Biochemist: The target is a WYL domain-containing protein from Oscillospiraceae.

Target sequence: MKKYLLKVRYALSGLRVYEVETDNIYRIIGKIICTSMEHIVRIDFSQFTLERLQYWIDEGFKINKYKEPVLSEDESEDVE

Starting antibody Fv, numbered sequentially along its heavy (H:) and light (L:) chains: VH: QVQLVQSGAEVKKPGSSVKVSCKASGGSLSDYYVSWVRQAPGQGLEWMGGIMSEYGVTNYAQKFQGRVTITADESSAYMELSSLRSEDTAVYYCATVELDDDSSAFRYWGQGTLVTVSS VL: DIQMTQSPSTLSASVGDRVTITCRASQNVKDYFAWYQQKPGKAPNLLIYKASTLQTGVPSRFSGSGSGTEFTLTISSLQPDDLATYYCQQQNKYATFGQGTKVEVK

Computed backbone of the complex, before any changes:
């Protein structure tokens, strides 16, 4: 498991920054693309460091920990 | 679920500093972005800044940059405001945001701390 | 800075009335939007997050709608306990609150 800072630029909503811990960042990127209701212009990632985290916090972004969505027909919370 | 308990009311002179504490009970602050929000008498809510407690990484509203310092340890967050003026008289709240990707709101609030700045 | 503008500033309504409060963001805030209730002498309470999701324990007469730049809080049947000031808030970039709407119950 490695930590990343993941930047997602949405066409209308603009830039969002996530903290992601994963053994496969490309799987997470693929999931974000496939599940987004809004067109994504660009995705970038970098290795997590406190210096990089501080940079985005100083720019005013809220940094969310990425939570993988649970996909079900009725939005069941228990299906993984 | 975290319960936030703040330090008691303070009366301060202009030009001095105040440090307000916010203690978590029933949990740790490491899973939260802890913010400070103030409310002057009869006025609305004003965000001052916050800290990602796990990492000690802070940001501040431009209005308060240079006068506010926010710190945290495992169970508590602190806000220090320097060079106090009478317009800094307000109730100061700590509030938490969960760090998951569907959190966009201050879910848990402290009870508030009245800071009065008068000569 | 993203400005949040609420209307009206004050409203007065009778028990049972449907009440609507609106909030406009100066920029698109997606669904990083919440509503709070504040009773006199108390800290704010979260009512609604992600624009339309009701916080646990909040009565079902409260609802939220909207996305992007326009948001609405609705109280379907006003109760005496709803005497409070209501604030909207965005957290897409920094955090910004609306100026508040004071609701008075006749």
């Amino acid at each position: 498991m490695k930590k990343y800072l993941l930047k997602v630029r949405y066409a209308l909503s603009g830039l969002r920054v996530y903290e992601v811990e994963t053994d496969n960042i490309y799987r997470i990127i693929g999931k974000i693309i496939c599940t987004s209701m809004e067109h994504i212009v660009r995705i970038d990632f970098s290795q997590f460091t406190l210096e990089r985290l501080q940079y985005w916090i100083d720019e005013g972004f809220k940094i969310n920990k990425y939570k993988e969505p649970v996909l079900s027909e009725d939005e069941s919370e228990d299906v993984e | 679920q975290v319960q936030l308990v703040q330090s008691g009311a303070e009366v301060k002179k202009p030009g001095s500093s105040v440090k307000v504490s916010c203690k978590a009970s029933g949990g740790s602050l490491s899973d939260y972005y802890v913010s400070w929000v103030r409310q002057a008498p009869g006025q609305g809510l004003e965000w001052m800044g916050g800290i990602m407690s796990e990492y000690g990484v802070t940001n501040y509203a431009q209005k308060f940059q240079g006068r506010v310092t926010i710190t945290a340890d495992e169970s508590s967050a602190y806000m220090e405001l320097s060079s106090l003026r009478s317009e800094d008289t307000a109730v100061y709240y700590c509030a938490t945001v969960e760090l998951d990707d569907d959190s966009s709101a201050f879910r848990y609030w402290g009870q508030g701390t009245l800071v009065t700045v008068s000569s | 800075d993203i400005q949040m503008t609420q209307s009206p500033s004050t409203l007065s309504a009778s028990v049972g009335d449907r009440v609507t409060i609106t909030c406009r963001a100066s920029q698109n805030v997606k669904d990083y939007f919440a509503w709070y209730q504040q009773k006199p002498g108390k800290a704010p309470n979260l009512l609604i997050y992600k624009a339309s999701t009701l916080q646990t324990g909040v009565p079902s007469r409260f609802s939220g709608s909207g996305s992007g730049t326009e948001f609405t809080l609705t109280i379907s049947s006003l109760q005496p306990d709803d005497l409070a000031t209501y604030y909207c808030q965005q957290q897409n970039k920094y955090a910004t609150f609306g100026q508040g709407t004071k609701v008075e119950v006749k």

Structural biologist: Every structure and binding outcome here is predicted from a modeled interface rather than measured.

Biochemist: Round 1 is H:Met52Asn, in CDR-H2. The methionine rests against target Leu53, Ile57 and Ile63. Is that bad news for binding?

Structural biologist: Yes, predicted binding suffers, and no reliable pose emerges. A polar amide probably suits that hydrophobic patch poorly. The starting sequence remains the working design.

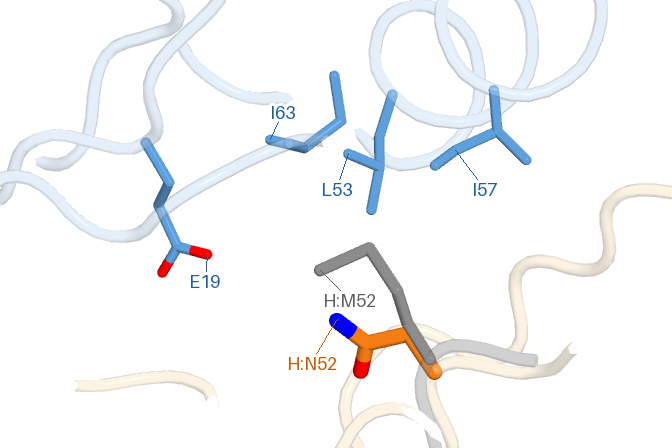
H:Met52Asn overlaid on the earlier pose near Leu53, Ile57 and Ile63, with the old side chain gray, the new one orange and target residues blue. These views use one predicted model apiece and draw its polar contacts as dashes; the discussion ignores those that don't recur across predictions.

Biochemist: Round 2 combines H:Val57Glu, H:Thr58Leu and L:Lys30Met. The valine touches target Leu53, Gln54 and Ile57, the threonine's backbone hydrogen-bonds to Gln54, and the lysine meets Ser13 and the like-charged Arg16. How does this variant fare against the working design?

Structural biologist: It is predicted to fare worse, with uncertain placement. Glutamate against a hydrophobic helix surface is a suspect, but no mutation is isolated.

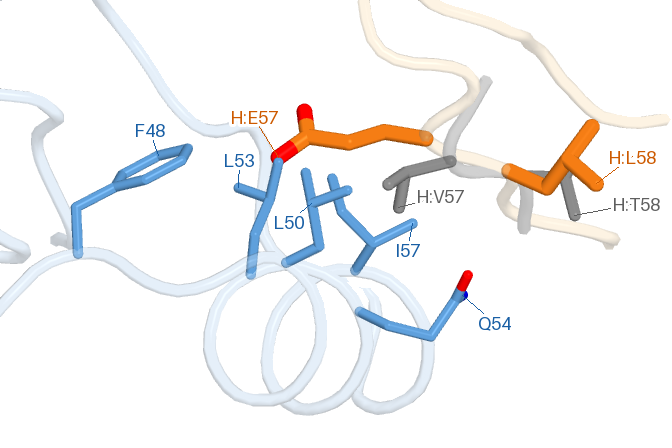
H:Val57Glu and H:Thr58Leu on the earlier pose, near target Leu53, Gln54 and Ile57.

Biochemist: In round 3, H:Tyr55Val replaces a residue that hydrogen-bonds to target Lys3 and Glu19 and nestles against Phe48, Leu50 and Leu53. How would binding shift?

Structural biologist: It would likely weaken, and the model finds no convincing pose. Valine presumably lacks the reach to cover that surface, and it has no hydroxyl.

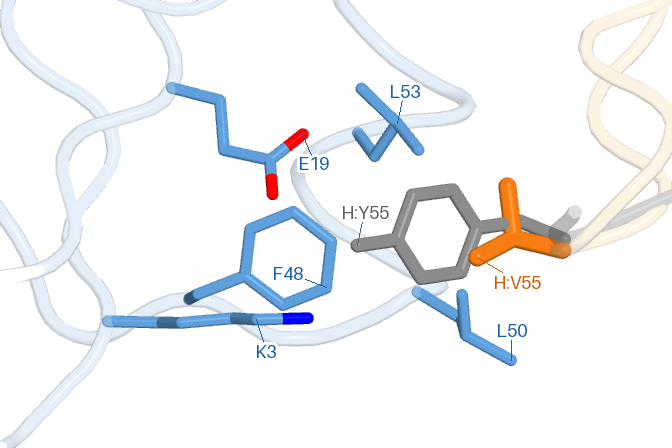
H:Tyr55Val on the earlier pose, with target Lys3, Glu19 and Phe48.

Biochemist: Round 4 is H:Thr58Val, at the backbone bond to target Gln54. Does binding suffer?

Structural biologist: No, the prediction is neutral. The bond persists, plausibly because it needs no particular side chain. The working design keeps threonine.

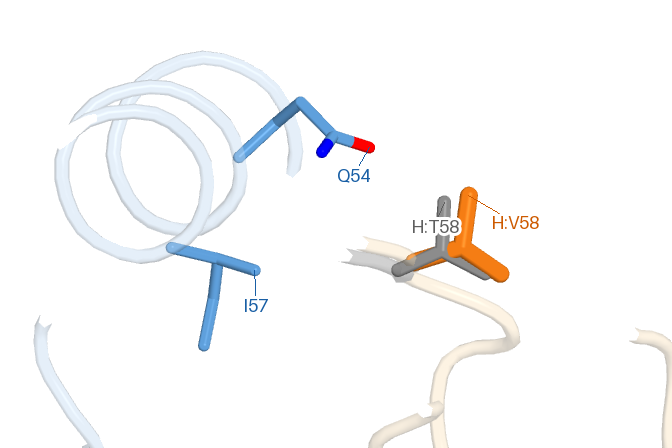
H:Thr58Val beside target Gln54 and Ile57.

Biochemist: Round 5 brings H:Tyr55Pro, H:Ser103Arg and L:Val29Ile. Besides the tyrosine's contacts, the serine's backbone bonds to target Lys62, while the valine has no stable partner. How does it compare?

Structural biologist: It comes out worse in the prediction, without a trustworthy pose. Losing the aromatic ring could explain that, as could putting arginine near a lysine.

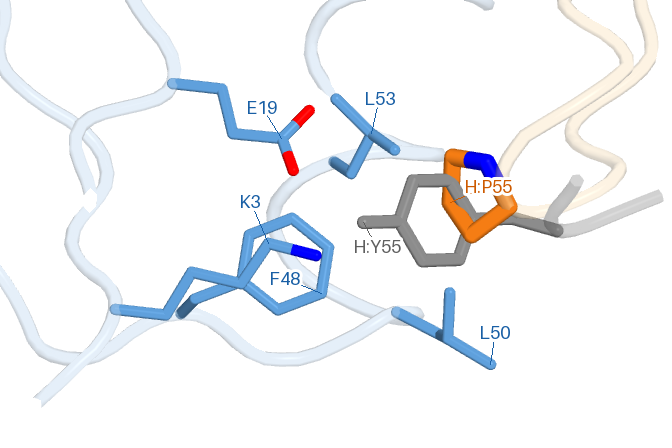
H:Tyr55Pro with target Glu19, Phe48 and Leu53.

Biochemist: Round 6 has H:Tyr55Phe, L:Asn28Val and L:Tyr32Trp. The asparagine grazes target Leu12, and L:Tyr32 lies against Arg16 and hydrogen-bonds to it. Which way would binding move?

Structural biologist: It would probably weaken, and the placement is unresolved. Phenylalanine keeps the ring without the hydroxyl, which may matter, but the light-chain mutations could also be responsible.

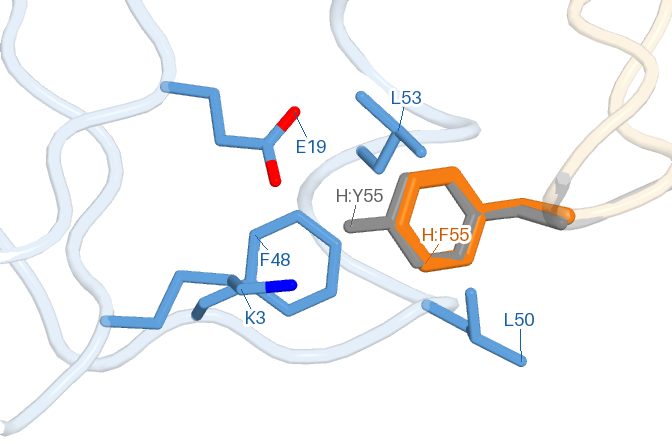
H:Tyr55Phe with target Lys3, Glu19 and Phe48.

Biochemist: Round 7 joins H:Tyr55Asp, H:Leu99Ile and L:Tyr94Ser. The leucine touches target Lys65, L:Tyr94 touches Glu59 and Gly60, and they pair backbones with Lys65 and Gly60 respectively. Is this a setback?

Structural biologist: Yes, modeled binding drops, with no dependable pose. Aspartate might repel target Glu19 and leave the hydrophobic surface uncovered, though the causes can't be separated.

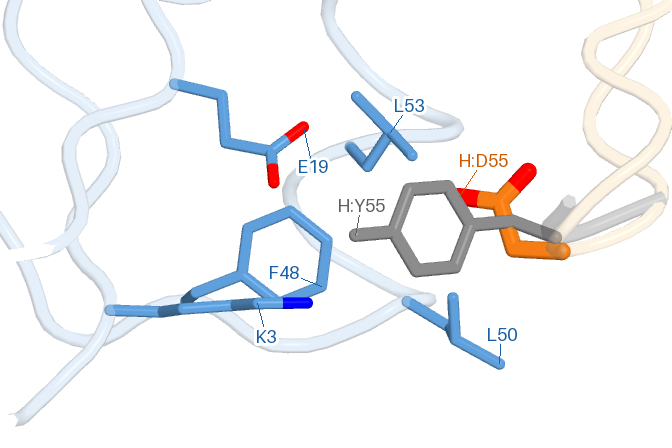
H:Tyr55Asp on the earlier pose, near target Lys3, Glu19 and Leu50.

Biochemist: Round 8 is H:Tyr55Arg, H:Val57Ala and L:Tyr94Ser. Both heavy-chain residues lean on target Leu53, and the light-chain tyrosine on Glu59 and Gly60. How does it fare?

Structural biologist: Worse, by prediction, and the docking is uncertain. The heavy-chain pair plausibly strips away hydrophobic cover, but the serine may contribute too.

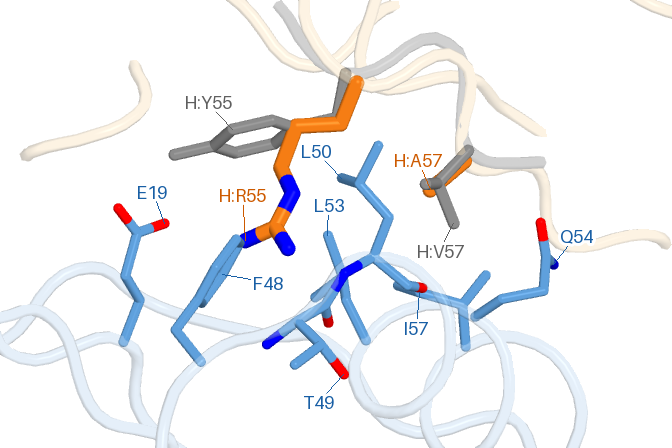
H:Tyr55Arg and H:Val57Ala on the earlier pose, near target Phe48, Leu53 and Ile57.

Biochemist: Round 9 makes H:Asp101Tyr, L:Lys30His and L:Tyr94Thr. The aspartate, in CDR-H3, touches target Tyr18, the lysine sits by Ser13 and Arg16, and the tyrosine pairs backbones with Gly60. What would happen to binding?

Structural biologist: It would probably strengthen, and this becomes the working design. H:Tyr101 bonds through its backbone to target Asn64, L:His30 touches Ser13 and bonds to Leu12's backbone, and L:Thr94 retains the Gly60 bond. L:Asp31 also gains a salt bridge to Arg16, and L:Lys93 meets Phe61. Less repulsion near Arg16 may help, but the credit belongs to the set.

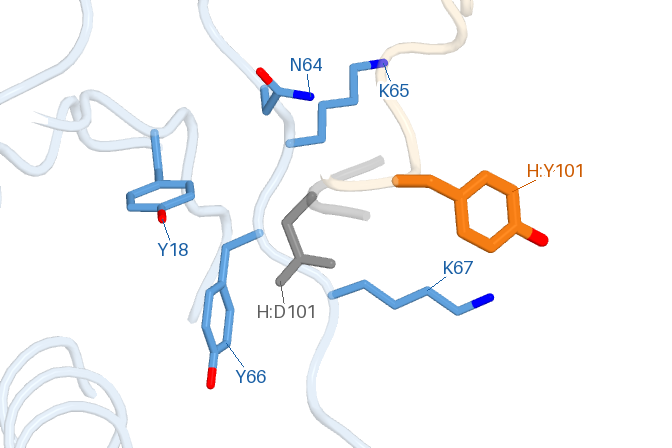
H:Asp101Tyr among target Tyr18, Asn64 and Lys65.

Biochemist: Round 10 introduces H:Ser104Asp, L:Asp31Gln and L:Gln91Met. The serine has no lasting contact, the aspartate bridges to target Arg16, and the glutamine touches Lys62 and bonds to it through its backbone. Is that bad for binding?

Structural biologist: No, predicted binding rises greatly, so all three carry forward. H:Asp104 forms salt bridges with target Arg16 and Lys62, L:Gln31 bonds to Ser13, and L:Met91 still touches Lys62. Nearby, L:Tyr32 bonds to Ser13's backbone, L:His30 reaches Gly14 and H:Asp100 meets Lys67. An acid between basic residues is an attractive explanation, though this round doesn't isolate it.

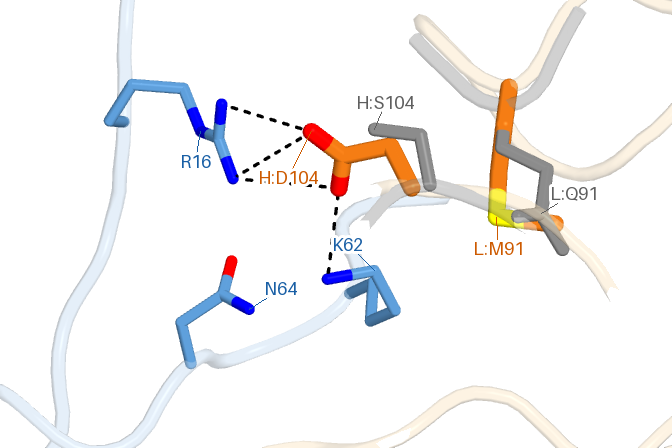
H:Ser104Asp and L:Gln91Met with target Arg16, Lys62 and Asn64.

Biochemist: Round 11 is H:Met52Val, where methionine contacts target Leu53, Ile57 and Ile63. How does it measure up?

Structural biologist: It is predicted to fare better and joins the working design. Valine keeps Ile57 and Ile63 but leaves Leu53, while the H:Tyr101 bond to Asn64 and the L:Met91 contact with Lys62 disappear. Those losses don't explain a gain. Perhaps valine, nonpolar unlike asparagine and less flexible than methionine, fits more economically.

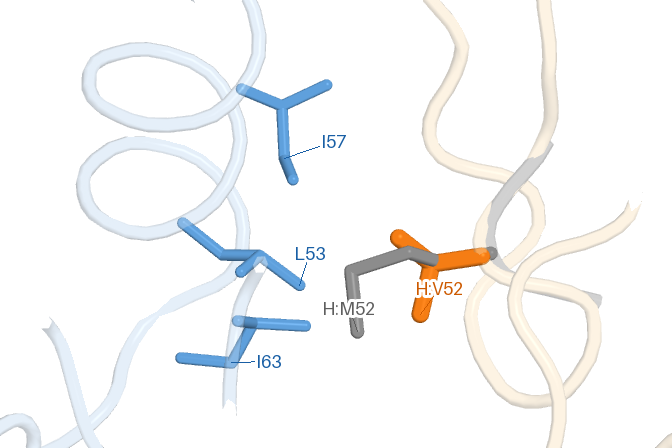
H:Met52Val against target Leu53, Ile57 and Ile63.

Biochemist: Round 12 is H:Tyr101Arg. The ring now lies against target Tyr18 and Asn64. How would binding respond?

Structural biologist: It would likely weaken. Arginine only brushes Asn64, and H:Leu99 loses its packing against Lys65. The ring's fit against Tyr18 is probably missed.

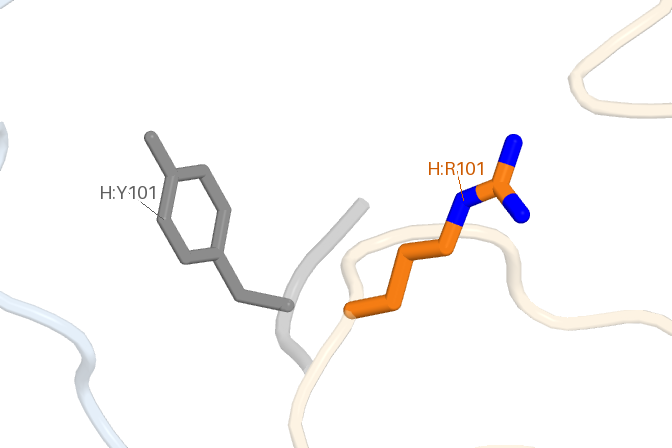
H:Tyr101Arg, with the previous binder overlaid on the new pose.

Biochemist: Round 13, H:Asp104Thr, changes the residue bridging target Arg16 and Lys62. Does that hurt?

Structural biologist: Yes, predicted binding suffers badly. Threonine holds no steady contact, and H:Val97 and H:Leu99 lose their packing against Lys62 and Lys65. New bonds from H:Asp100 to Asn64 and from H:Tyr101 to Tyr10 and Lys65 don't compensate. Neither serine nor threonine engages here, so the negative charge appears important.

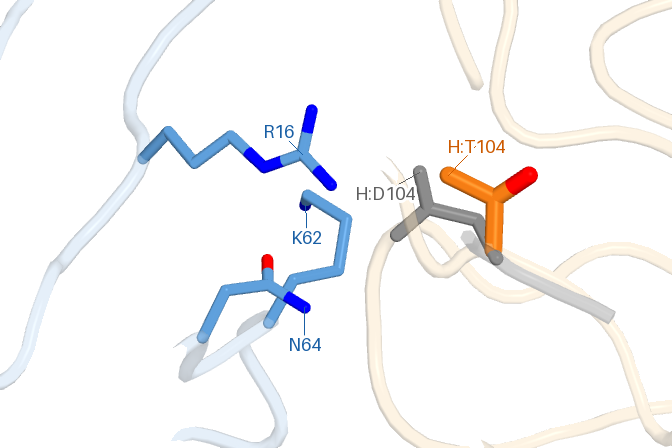
H:Asp104Thr near target Arg16, Lys62 and Asn64.

Biochemist: Round 14 combines H:Ser30Thr, H:Tyr55Arg and H:Tyr101Phe. The serine skims target Lys65, H:Tyr55 occupies the Glu19 and Phe48 site, and H:Tyr101 meets Tyr18 and Asn64. How does this one fare?

Structural biologist: Far worse in the prediction, with no credible pose. Every variant lacking H:Tyr55 has lost ground, making that mutation the likeliest cause, though it isn't isolated.

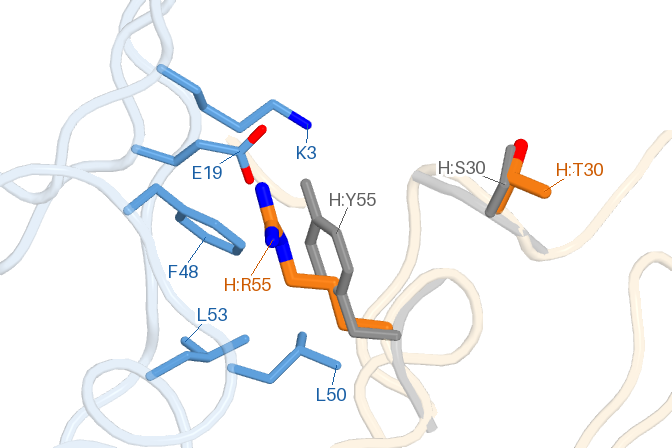
H:Tyr55Arg and H:Ser30Thr on the earlier pose, with target Lys3, Glu19 and Phe48.

Biochemist: Round 15, H:Tyr101Asp, puts the original residue in place of the ring against target Tyr18 and Asn64. How would binding change?

Structural biologist: It would probably weaken. Aspartate makes backbone bonds to Lys62 and Asn64 but loses Tyr18. Since both charges do worse than tyrosine, aromatic packing seems to be what counts.

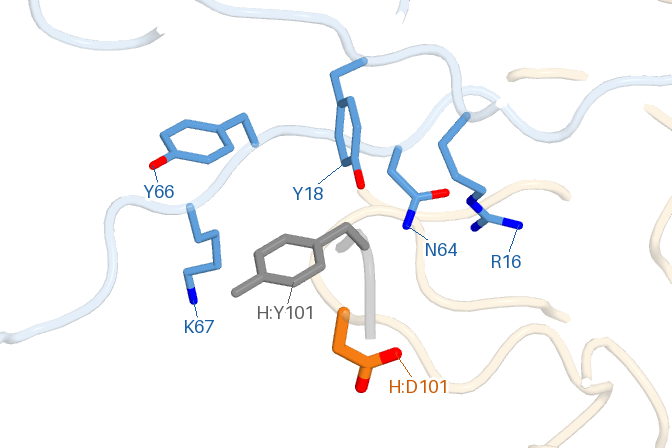
H:Tyr101Asp near target Arg16, Tyr18 and Asn64.

Biochemist: Round 16 has H:Thr58Lys, H:Val97Glu and H:Tyr101Gln. These residues respectively bond to target Gln54, touch Lys62, and meet Tyr18 and Asn64. Is it bad news?

Structural biologist: Yes, computed binding falls. The Gln54 bond survives, H:Glu97 and H:Asp100 gain salt bridges to Lys62 and Lys67, and H:Gln101 and H:Leu99 make backbone bonds to Asn64. Losing the ring against Tyr18, or crowding acids around Lys62, may outweigh these additions.

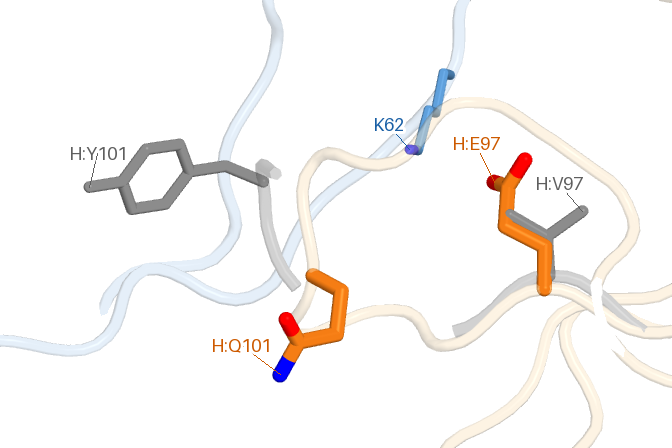
H:Tyr101Gln and H:Val97Glu with target Lys62, the previous binder overlaid on the new pose.

Biochemist: Round 17 is L:Tyr32Gln, in CDR-L1. The tyrosine lies against target Ser13 and Arg16 and bonds to Ser13's backbone. How does the variant compare?

Structural biologist: It is predicted to fare far worse. Glutamine only grazes Ser13, Leu15 and Arg16, and L:His30 loses its Leu12 bond. New contacts elsewhere, including H:Asp102 with Tyr18, fall short. The ring probably braces this target loop.

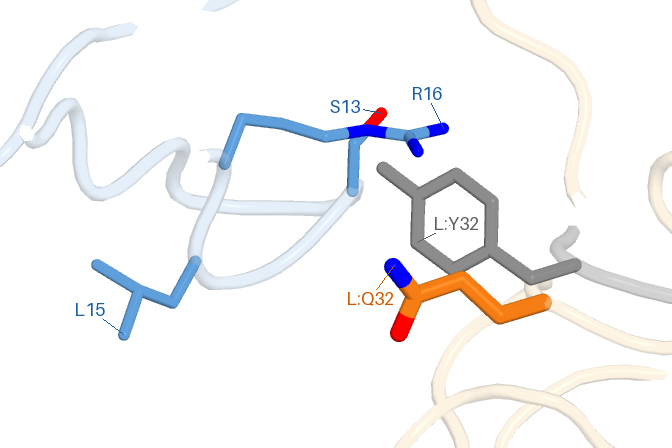
L:Tyr32Gln with target Ser13, Leu15 and Arg16.

Biochemist: Round 18, L:Lys93Leu, alters a CDR-L3 residue in light contact with target Glu59 and Gly60. How would binding shift?

Structural biologist: It would likely weaken greatly. Leucine's contacts are equally faint, but L:Thr94 loses its backbone bond to Gly60. Lost attraction to Glu59 could contribute, though the contacts don't fully explain so large a drop.

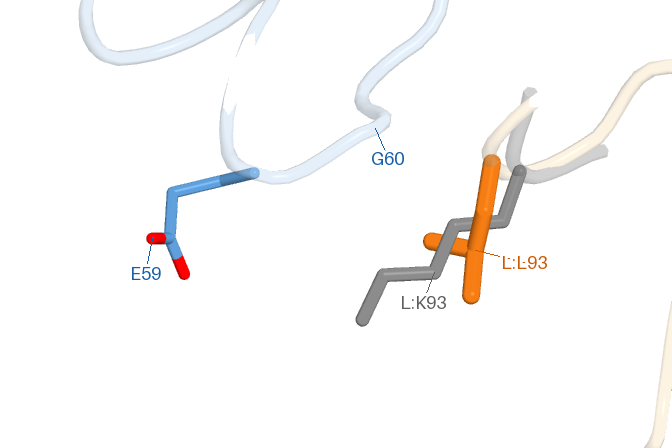
L:Lys93Leu beside target Glu59 and Gly60.

Biochemist: Which design is best overall?

Structural biologist: The working design from round 11, which has a confidently modeled interface and is predicted to bind far better than the start. It carries H:Met52Val, H:Asp101Tyr, H:Ser104Asp, L:Lys30His, L:Asp31Gln, L:Gln91Met and L:Tyr94Thr.

Final sequence: VH: QVQLVQSGAEVKKPGSSVKVSCKASGGSLSDYYVSWVRQAPGQGLEWMGGIVSEYGVTNYAQKFQGRVTITADESSAYMELSSLRSEDTAVYYCATVELDYDSDAFRYWGQGTLVTVSS VL: DIQMTQSPSTLSASVGDRVTITCRASQNVHQYFAWYQQKPGKAPNLLIYKASTLQTGVPSRFSGSGSGTEFTLTISSLQPDDLATYYCQQMNKTATFGQGTKVEVK

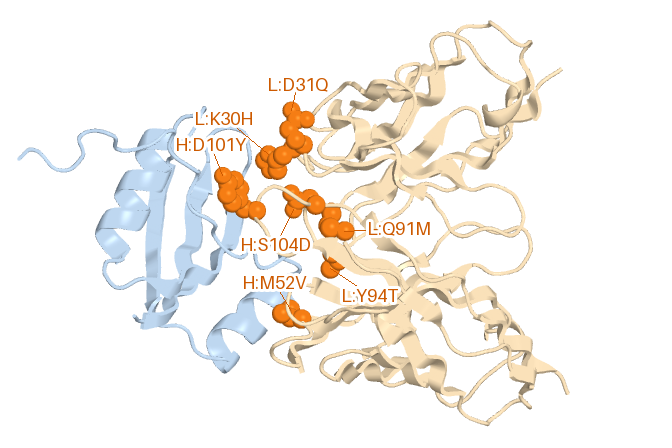
The final complex, with the target pale blue, the binder pale orange and the mutated side chains as orange spheres.

Biochemist: So what does this target want from a binder?

Structural biologist: The predictions favor hydrophobic cover over target Leu53, Ile57 and Ile63, from valines at H:52 and H:57, alongside H:Tyr55, which combines ring packing with hydrogen bonds to Lys3 and Glu19. They favor an acid at H:104 for Arg16 and Lys62, tyrosine at H:101 against Tyr18, and tyrosine at L:32 against Ser13 and Arg16. Backbone bonds from H:58, H:99 and L:94 complete the modeled grip, and H:58 tolerates valine.

They argue against a polar residue at H:52, replacing those tyrosines, neutralizing H:Asp104, or swapping L:Lys93 for leucine despite its faint contacts. Extra polar contacts elsewhere do not appear to make up for losing one of these anchors.